User: A tyrosine sits in a loop of my target, an mRNA interferase from Acidobacteriota, offering a ring that a binder can lean against. How does a nanobody meet that site?

Target sequence: MATLVGGPPPPPQPWRGEIWFVPFPSDPPGKFERPVVVISPDTRNQHPRADTVLVVPLSTTVRSSPTHITMKPGETGLDYVCDIQAESITTIRKETLRRPRTATRRLGEAQIREIARCVVKALGFLPDGL

Starting nanobody: EVQLVESGGGLVQPGGSLRLSCAASGGTSGNYQMGWFRQAPGKEREFVAAIVWTSGTTAYADSVKGRFTISADNSKNTAYLQMNSLKPEDTAVYYCAKKLGFSPWDWGQGTLVTVSS

Modelled complex:
């Protein structure tokens, strides 16, 4: 599909496992953007007519949970400790994605599968076979 | 305003130990992390260790794991970095840092650690 010349730029088309930033509308005024991991499949992420992606957020409230994955600095391209909160999987519009300040980090397939297992746990199922 | 005061740097021989301290002033309530970063001459600042204040969760750079230990003393609002089995490549200015939520890190002034014979 051809990109329109002179029109608005096309929305970002992320790859699965990439860390992007989003402004959260429910946050108080003056809040910083929050990091997310894109977890939807690339057939959706890269599709020019698909307006949304599925993401899981990262949080600095690091608490042990069966549905959290603790990430150390460097693993996410961020310079702080965070949890990936699989139970907070949500849909966001591609147009709201913001590029990270530093080089974009892309999680590996094993990490993506671990997130998927945590999503299954958050739904109350055993993640065997994932 | 958060103020961070590092201490404990110095010259040490390879294989030696040092303990760095970082005293924080200002509140420590809420979702804080404290950490140590280091910068060698001509290099970018790199992560060394962090502790999540509320949970006690720690993280370490691979290059220091097993040799360095971060800890906290809540009664003194102080984080410590115990550095054992020091190597010449650990030579750097070590910066203490404190972060609330998604706010930028607040940085200390740095303390020099030199590992040399």
């Amino acid at each position: 599909m051809a990109t329109l010349v002179g029109g608005p730029p096309p929305p970002p088309q992320p790859w699965r496992g990439e860390i992007w930033f989003v402004p959260f509308p429910s946050d108080p005024p003056g809040k910083f953007e929050r990091p997310v991991v894109v977890i939807s499949p690339d057939t959706r992420n890269q599709h020019p007519r698909a307006d949304t992606v599925l993401v899981v957020p990262l949080s600095t409230t690091v608490r042990s949970s069966p549905t959290h994955i603790t990430m150390k600095p460097g693993e996410t391209g961020l310079d702080y400790v965070c949890d990936i909160q699989a139970e907070s999987i949500t849909t966001i519009r591609k147009e709201t994605l913001r590029r990270p300040r530093t080089a974009t980090r892309r999680l590996g397939e094993a990490q993506i599968r671990e997130i998927a297992r945590c999503v299954v746990k958050a739904l109350g199922f055993l993640p065997d076979g994932l | 305003e958060v103020q961070l005061v590092e201490s404990g740097g110095g010259l040490v021989q390879p294989g030696g130990s040092l303990r760095l301290s970082c005293a924080a002033s200002g509140g420590t309530s809420g979702n804080y992390q404290m950490g140590w970063f280091r910068q060698a001459p001509g290099k970018e600042r790199e992560f060394v260790a962090a502790i999540v204040w509320t949970s006690g969760t720690t993280a370490y750079a691979d290059s220091v794991k097993g040799r360095f230990t971060i800890s906290a003393d809540n009664s003194k609002n102080t984080a410590y970095l115990q550095m054992n089995s020091l190597k010449p490549e650990d030579t750097a200015v070590y910066y203490c840092a404190k972060k609330l939520g998604f706010s930028p890190w607040d940085w200390g002034q740095g303390t020099l650690v030199t590992v040399s014979s």

Reply: That tyrosine is the target's Tyr80, flanked by Asp79 and Val81. The nanobody's CDR3 gathers around it, while CDR1 and CDR2 reach the target loop from Thr60 to Val62. Numbering is sequential along each chain, without an antibody scheme. Every structure and outcome here is computed, and none is measured.

User: The first round is p.Gly101Ser in CDR3, where the glycine only grazes target Thr60. What happens?

Reply: It outperforms the start in silico and becomes the working design. Serine also just grazes Thr60, so the contacts don't explain the gain.

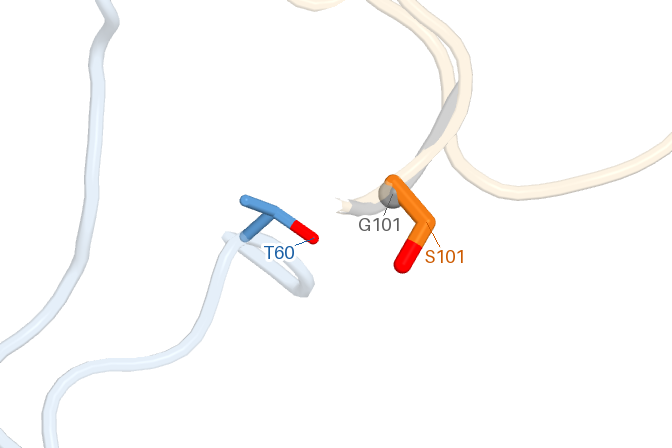
The p.Gly101Ser substitution beside Thr60, with the old side chain gray, the new one orange and target residues blue. Here and below, any dashes link polar atoms that lie close in one sampled model; some don't hold up in repeat predictions, and the text doesn't count them.

User: Next is p.Lys99Gly/p.Phe102Trp in CDR3. Lys99 rests on target Tyr80, and Phe102 lies among target Phe32, Arg34, Pro35, Ser59, Thr60 and Tyr80.

Reply: The pair underperforms badly in silico and is dropped. No reliable binding arrangement emerges, and either substitution, or their combination, could be responsible.

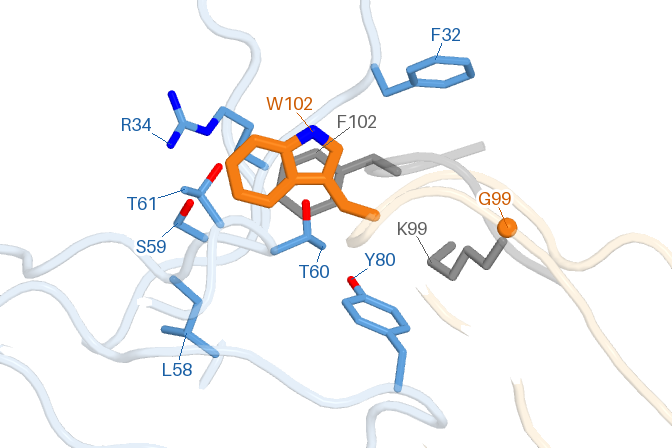
The p.Lys99Gly/p.Phe102Trp variant overlaid on the earlier pose, near target Arg34, Thr60 and Tyr80.

User: What about p.Ala50Ile/p.Phe102Trp? Ala50, in CDR2, hardly reaches target Val81, and Phe102 sits as before.

Reply: This outperforms the working design in silico, and both are kept. Ile50 now presses against Val81. Trp102 adds target Leu58 and gives up Phe32, while binder Asn31 stops resting on target Thr61. The larger hydrophobic side chains probably fill space better, though neither can take sole credit.

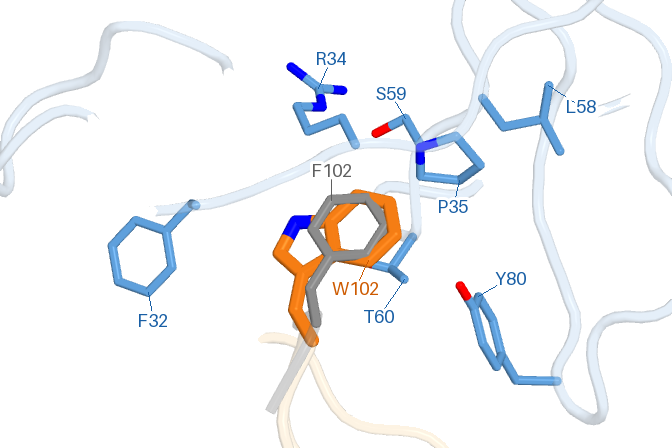
The p.Phe102Trp substitution among target Arg34, Pro35, Leu58 and Tyr80.

User: Then p.Gln33Ala/p.Ser55Tyr. Gln33, in CDR1, lies against target Val81 and hydrogen-bonds to its backbone. Ser55, in CDR2, bonds to the backbone of target Val62.

Reply: In silico it underperforms by a wide margin, with no dependable pose. Alanine cannot make glutamine's side-chain bond, and tyrosine is much bulkier than serine, so either might be the cause.

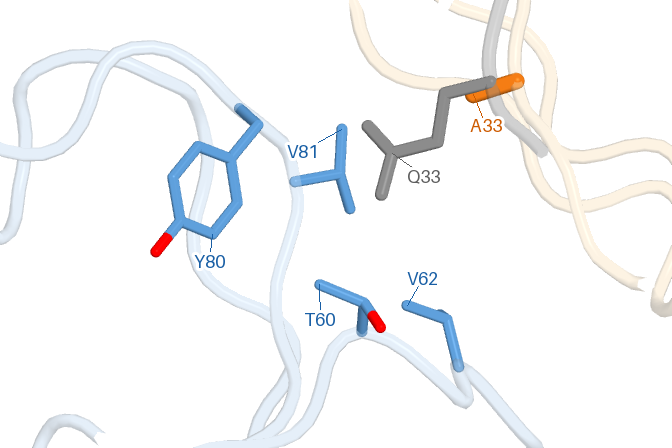
The p.Gln33Ala substitution overlaid on the earlier pose, near target Tyr80 and Val81.

User: And p.Ser55Lys/p.Ser101Tyr? Ser55 has that bond to target Val62, and Ser101 skims target Thr60.

Reply: The variant heavily underperforms in silico and cannot be placed with confidence. Both small residues become large, so crowding is plausible at either position.

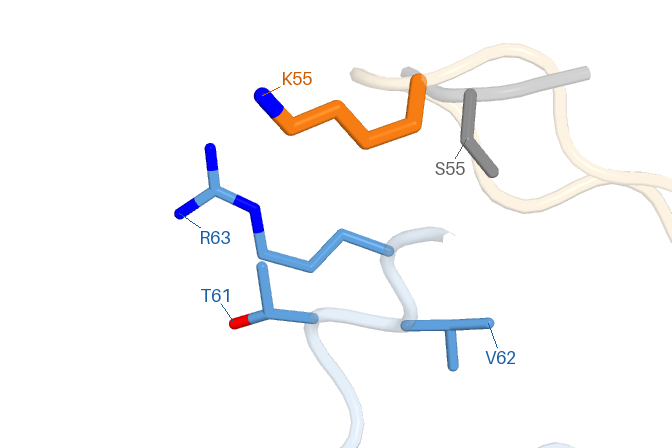
The p.Ser55Lys substitution near target Thr61, Val62 and Arg63.

User: Now p.Lys99Gly/p.Ser101Asp/p.Ser103Arg, all in CDR3. Lys99 leans on target Tyr80, Ser101 skims target Thr60, and Ser103 has no lasting contact.

Reply: The trio outperforms in silico and becomes the working design. Asp101 forms a salt bridge with target Lys31. Arg103 bonds to the backbone of target Gly30, rests on Phe32, and bonds to Tyr80 through its own backbone. Gly99 scarcely meets Tyr80.

Elsewhere, binder Gln33 gains contact with Tyr80 and a bond to the target's Thr60 backbone, and binder Asn31 trades its bond to Thr60 for one to the Thr61 backbone. Binder Ser55 and Trp105 lose their bonds to target Val62 and Asp79. The new hold on the Gly30 to Phe32 loop probably outweighs those losses. Gly99 and Trp102 now coexist, so their earlier setback seems to depend on context.

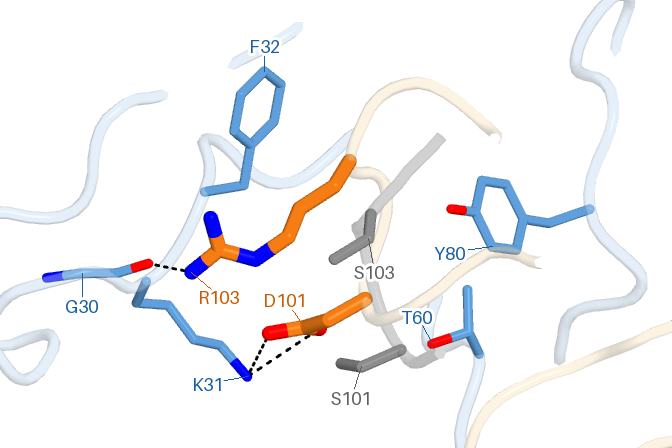
The p.Ser101Asp/p.Ser103Arg substitutions beside target Gly30, Lys31, Phe32 and Tyr80.

User: What does p.Ala59Glu do? This CDR2 alanine lightly brushes target Lys72 and Val81.

Reply: On its own it underperforms sharply in silico, leaving no trustworthy pose. A nearby lysine does not guarantee a salt bridge. Glutamate may be too long here, or costly to strip of water beside Val81.

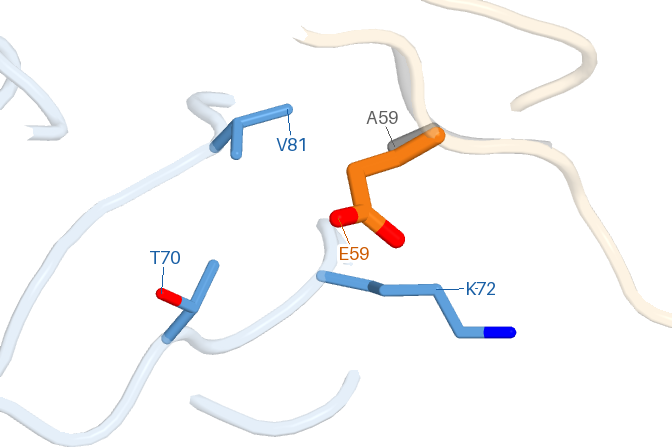
The p.Ala59Glu substitution overlaid on the earlier pose, near target Thr70, Lys72 and Val81.

User: Next comes p.Val52His/p.Asp101Tyr. Val52, in CDR2, nestles against target Val62 and Val81, and Asp101 pairs with target Lys31.

Reply: This one underperforms greatly in silico, and its placement is uncertain. Tyrosine cannot keep the salt bridge, and histidine brings a polar ring to a hydrophobic patch. Both could contribute.

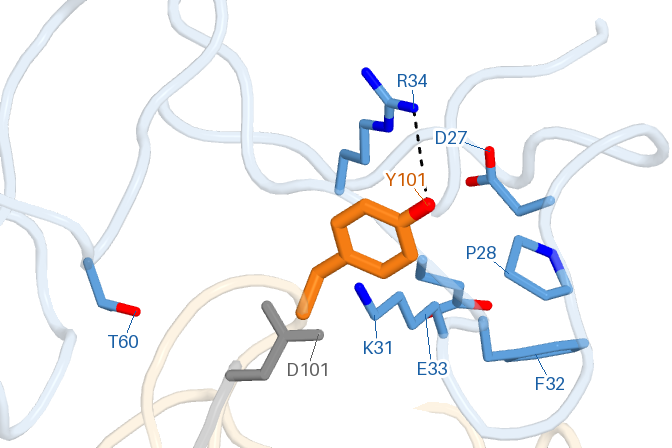
The p.Asp101Tyr substitution near target Lys31, Phe32, Arg34 and Thr60.

User: How about p.Gln33Met/p.Val52Ile/p.Ala59Tyr? Gln33 bonds to the target backbone at Thr60 and Val81 and lies against Tyr80 and Val81. Val52 meets target Val62 and Val81, and Ala59 brushes target Lys72 and Val81.

Reply: Together they underperform severely in silico, without a credible pose. Methionine lacks the amide behind glutamine's bonds, and the other two add bulk around Val81. Their effects can't be separated.

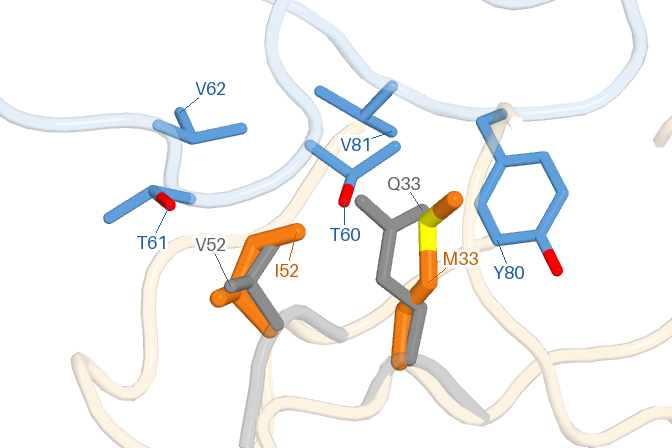
The p.Gln33Met/p.Val52Ile substitutions overlaid on the earlier pose, near target Thr60, Val62 and Val81.

User: Then p.Val52Phe/p.Arg103Phe. Val52 touches the same two target valines, and Arg103 engages target Gly30, Phe32 and Tyr80.

Reply: The result is a large underperformance in silico, with no settled arrangement. A ring may crowd the valines, and phenylalanine at 103 has no side-chain donor for the Gly30 backbone.

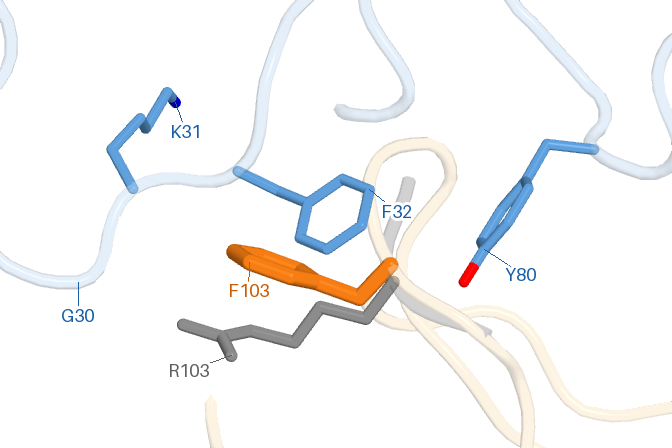
The p.Arg103Phe substitution overlaid on the earlier pose, near target Gly30, Phe32 and Tyr80.

User: And p.Trp102Asp/p.Arg103Lys? Trp102 now lies among target Pro35, Leu58, Ser59, Thr60, Leu78, Tyr80 and Cys82, and bonds to the Leu58 backbone. Arg103 is as before.

Reply: It underperforms drastically in silico, and no pose is convincing. Replacing a large ring with a small charged group in a largely hydrophobic pocket is the likelier cause, although the lysine is not tested alone.

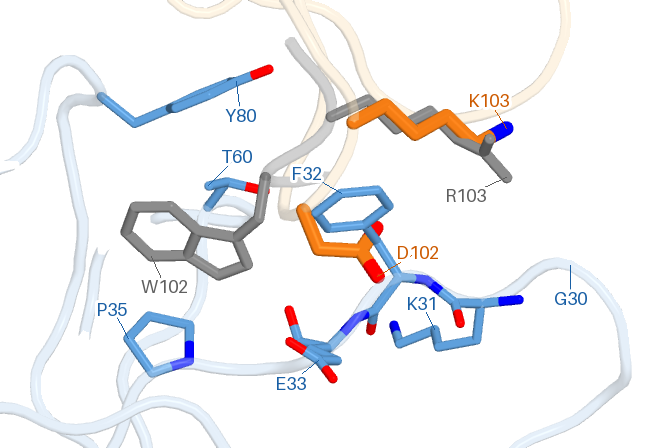
The p.Trp102Asp/p.Arg103Lys variant overlaid on the earlier pose, near target Phe32, Pro35 and Tyr80.

User: Next is p.Gln33Asn/p.Trp105Val. Gln33 bridges the target backbone at Thr60 and Val81, and Trp105, in CDR3, covers target Asp79 and Tyr80.

Reply: In silico the pair underperforms by far. The nanobody adopts a different pose, with Asn33 bonding to the backbone of target Glu33 and Val105 resting on target Thr60 and Tyr80. The shorter side chains may be unable to hold the original arrangement.

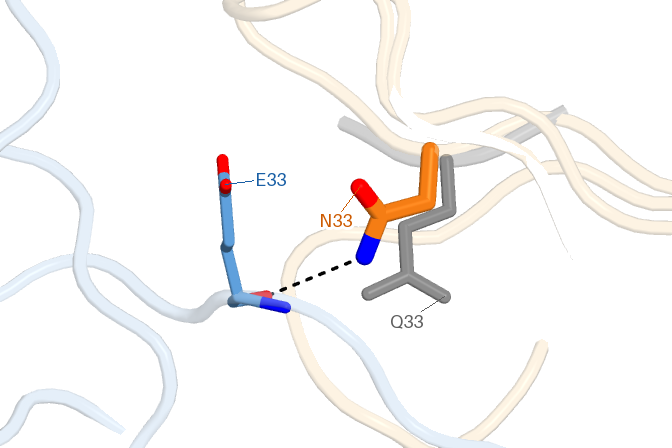
The p.Gln33Asn substitution near target Glu33, with the old binder laid onto the new pose.

User: What of p.Asn31Asp/p.Leu100His? Asn31, in CDR1, bonds to the backbone of target Thr61. Leu100, in CDR3, bonds through its own backbone to target Tyr80.

Reply: This pair outperforms the working design in silico and is carried forward. Asp31 only grazes target Thr60, Thr61 and Val62, while His100 keeps the backbone bond. Binder Trp105 now hydrogen-bonds to both the side chain and backbone of target Asp79. The benefit may therefore be indirect, as neither new side chain makes a firm contact.

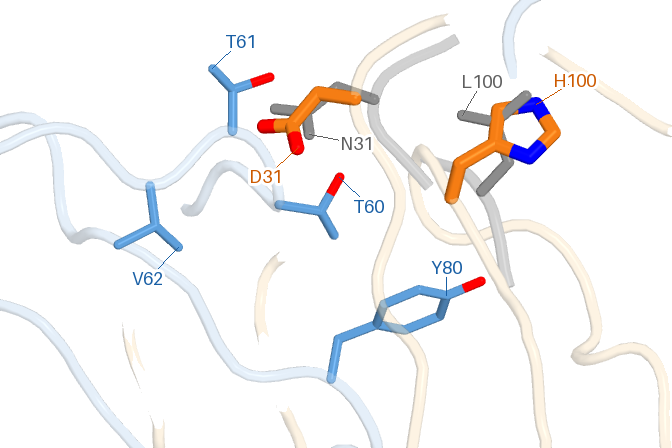
The p.Asn31Asp/p.Leu100His substitutions near target Thr60, Thr61, Val62 and Tyr80.

User: Then p.Asp101Arg/p.Pro104Gly in CDR3. Asp101 pairs with target Lys31 and bonds through its backbone to target Thr60. Pro104 rests on target Phe32.

Reply: The variant underperforms in silico and is set aside. Arg101 merely skims target Thr60, Thr61 and Tyr80, and Gly104 trades the Phe32 contact for a backbone bond to Tyr80. Losing the salt bridge probably matters, and glycine may also loosen the loop.

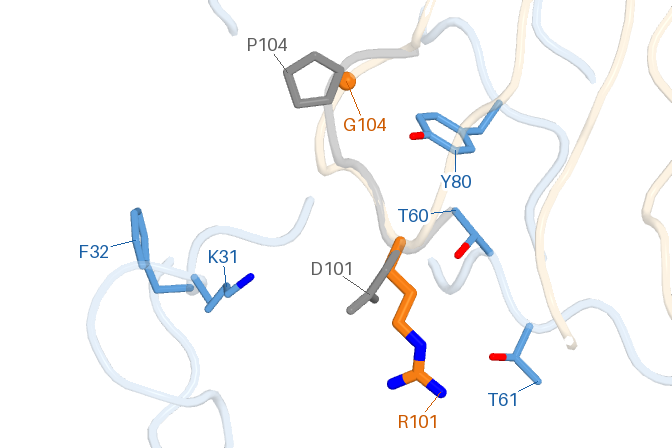
The p.Asp101Arg/p.Pro104Gly substitutions near target Lys31, Phe32, Thr60 and Tyr80.

User: And p.Val52Trp, where the valine still meets target Val62 and Val81?

Reply: It underperforms steeply in silico, with no reliable pose. This substitution stands alone, suggesting that the space is too tight for a large ring. That fits the histidine, isoleucine and phenylalanine variants too, though each had other changes.

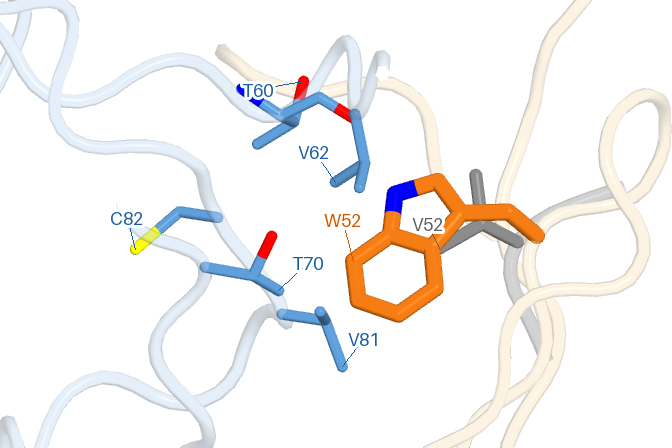
The p.Val52Trp substitution overlaid on the earlier pose, near target Val62, Thr70 and Val81.

User: Which design comes out best overall?

Reply: The one carrying p.Asn31Asp/p.Ala50Ile/p.Lys99Gly/p.Leu100His/p.Gly101Asp/p.Phe102Trp/p.Ser103Arg. It far outperforms the start in silico, with a confidently predicted interface.

Final nanobody: EVQLVESGGGLVQPGGSLRLSCAASGGTSGDYQMGWFRQAPGKEREFVAIIVWTSGTTAYADSVKGRFTISADNSKNTAYLQMNSLKPEDTAVYYCAKGHDWRPWDWGQGTLVTVSS

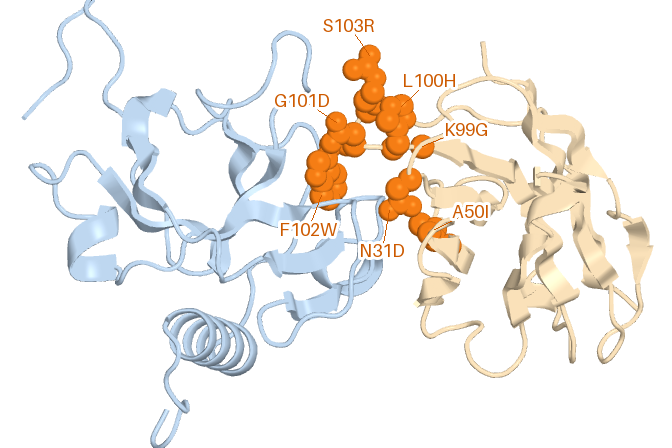
The final complex, with the target pale blue, the binder pale orange and side chains that differ from the start as orange spheres.

User: So what does this target want from a binder?

Reply: The predictions favor a CDR3 that surrounds target Tyr80. They favor a large aromatic at binder position 102, where tryptophan fills the pocket by target Pro35, Leu58, Leu78 and Cys82, and an acid at 101 facing target Lys31. Binder Arg103 and Pro104 cover target Phe32, the backbone at 100 and 103 bonds to Tyr80, and binder Trp105 holds target Asp79.

Outside CDR3, they favor glutamine at 33, long and polar enough to reach the target backbone at Thr60 and Val81. Aliphatic residues suit the patch around Val81, with isoleucine at 50 and the smaller valine at 52. The framework supports the edge, with binder Phe37 on target Asp79, binder Phe47 on target Lys72 and Pro73, and binder Asp62 paired with Lys72.

The clearest things to avoid are tryptophan at 52 and glutamate at 59, each unfavorable alone. On the weaker evidence of combined substitutions, the predictions also disfavor other bulky residues at 52, 55 and 59, replacing Gln33, shrinking either CDR3 tryptophan, and putting tyrosine or arginine at 101.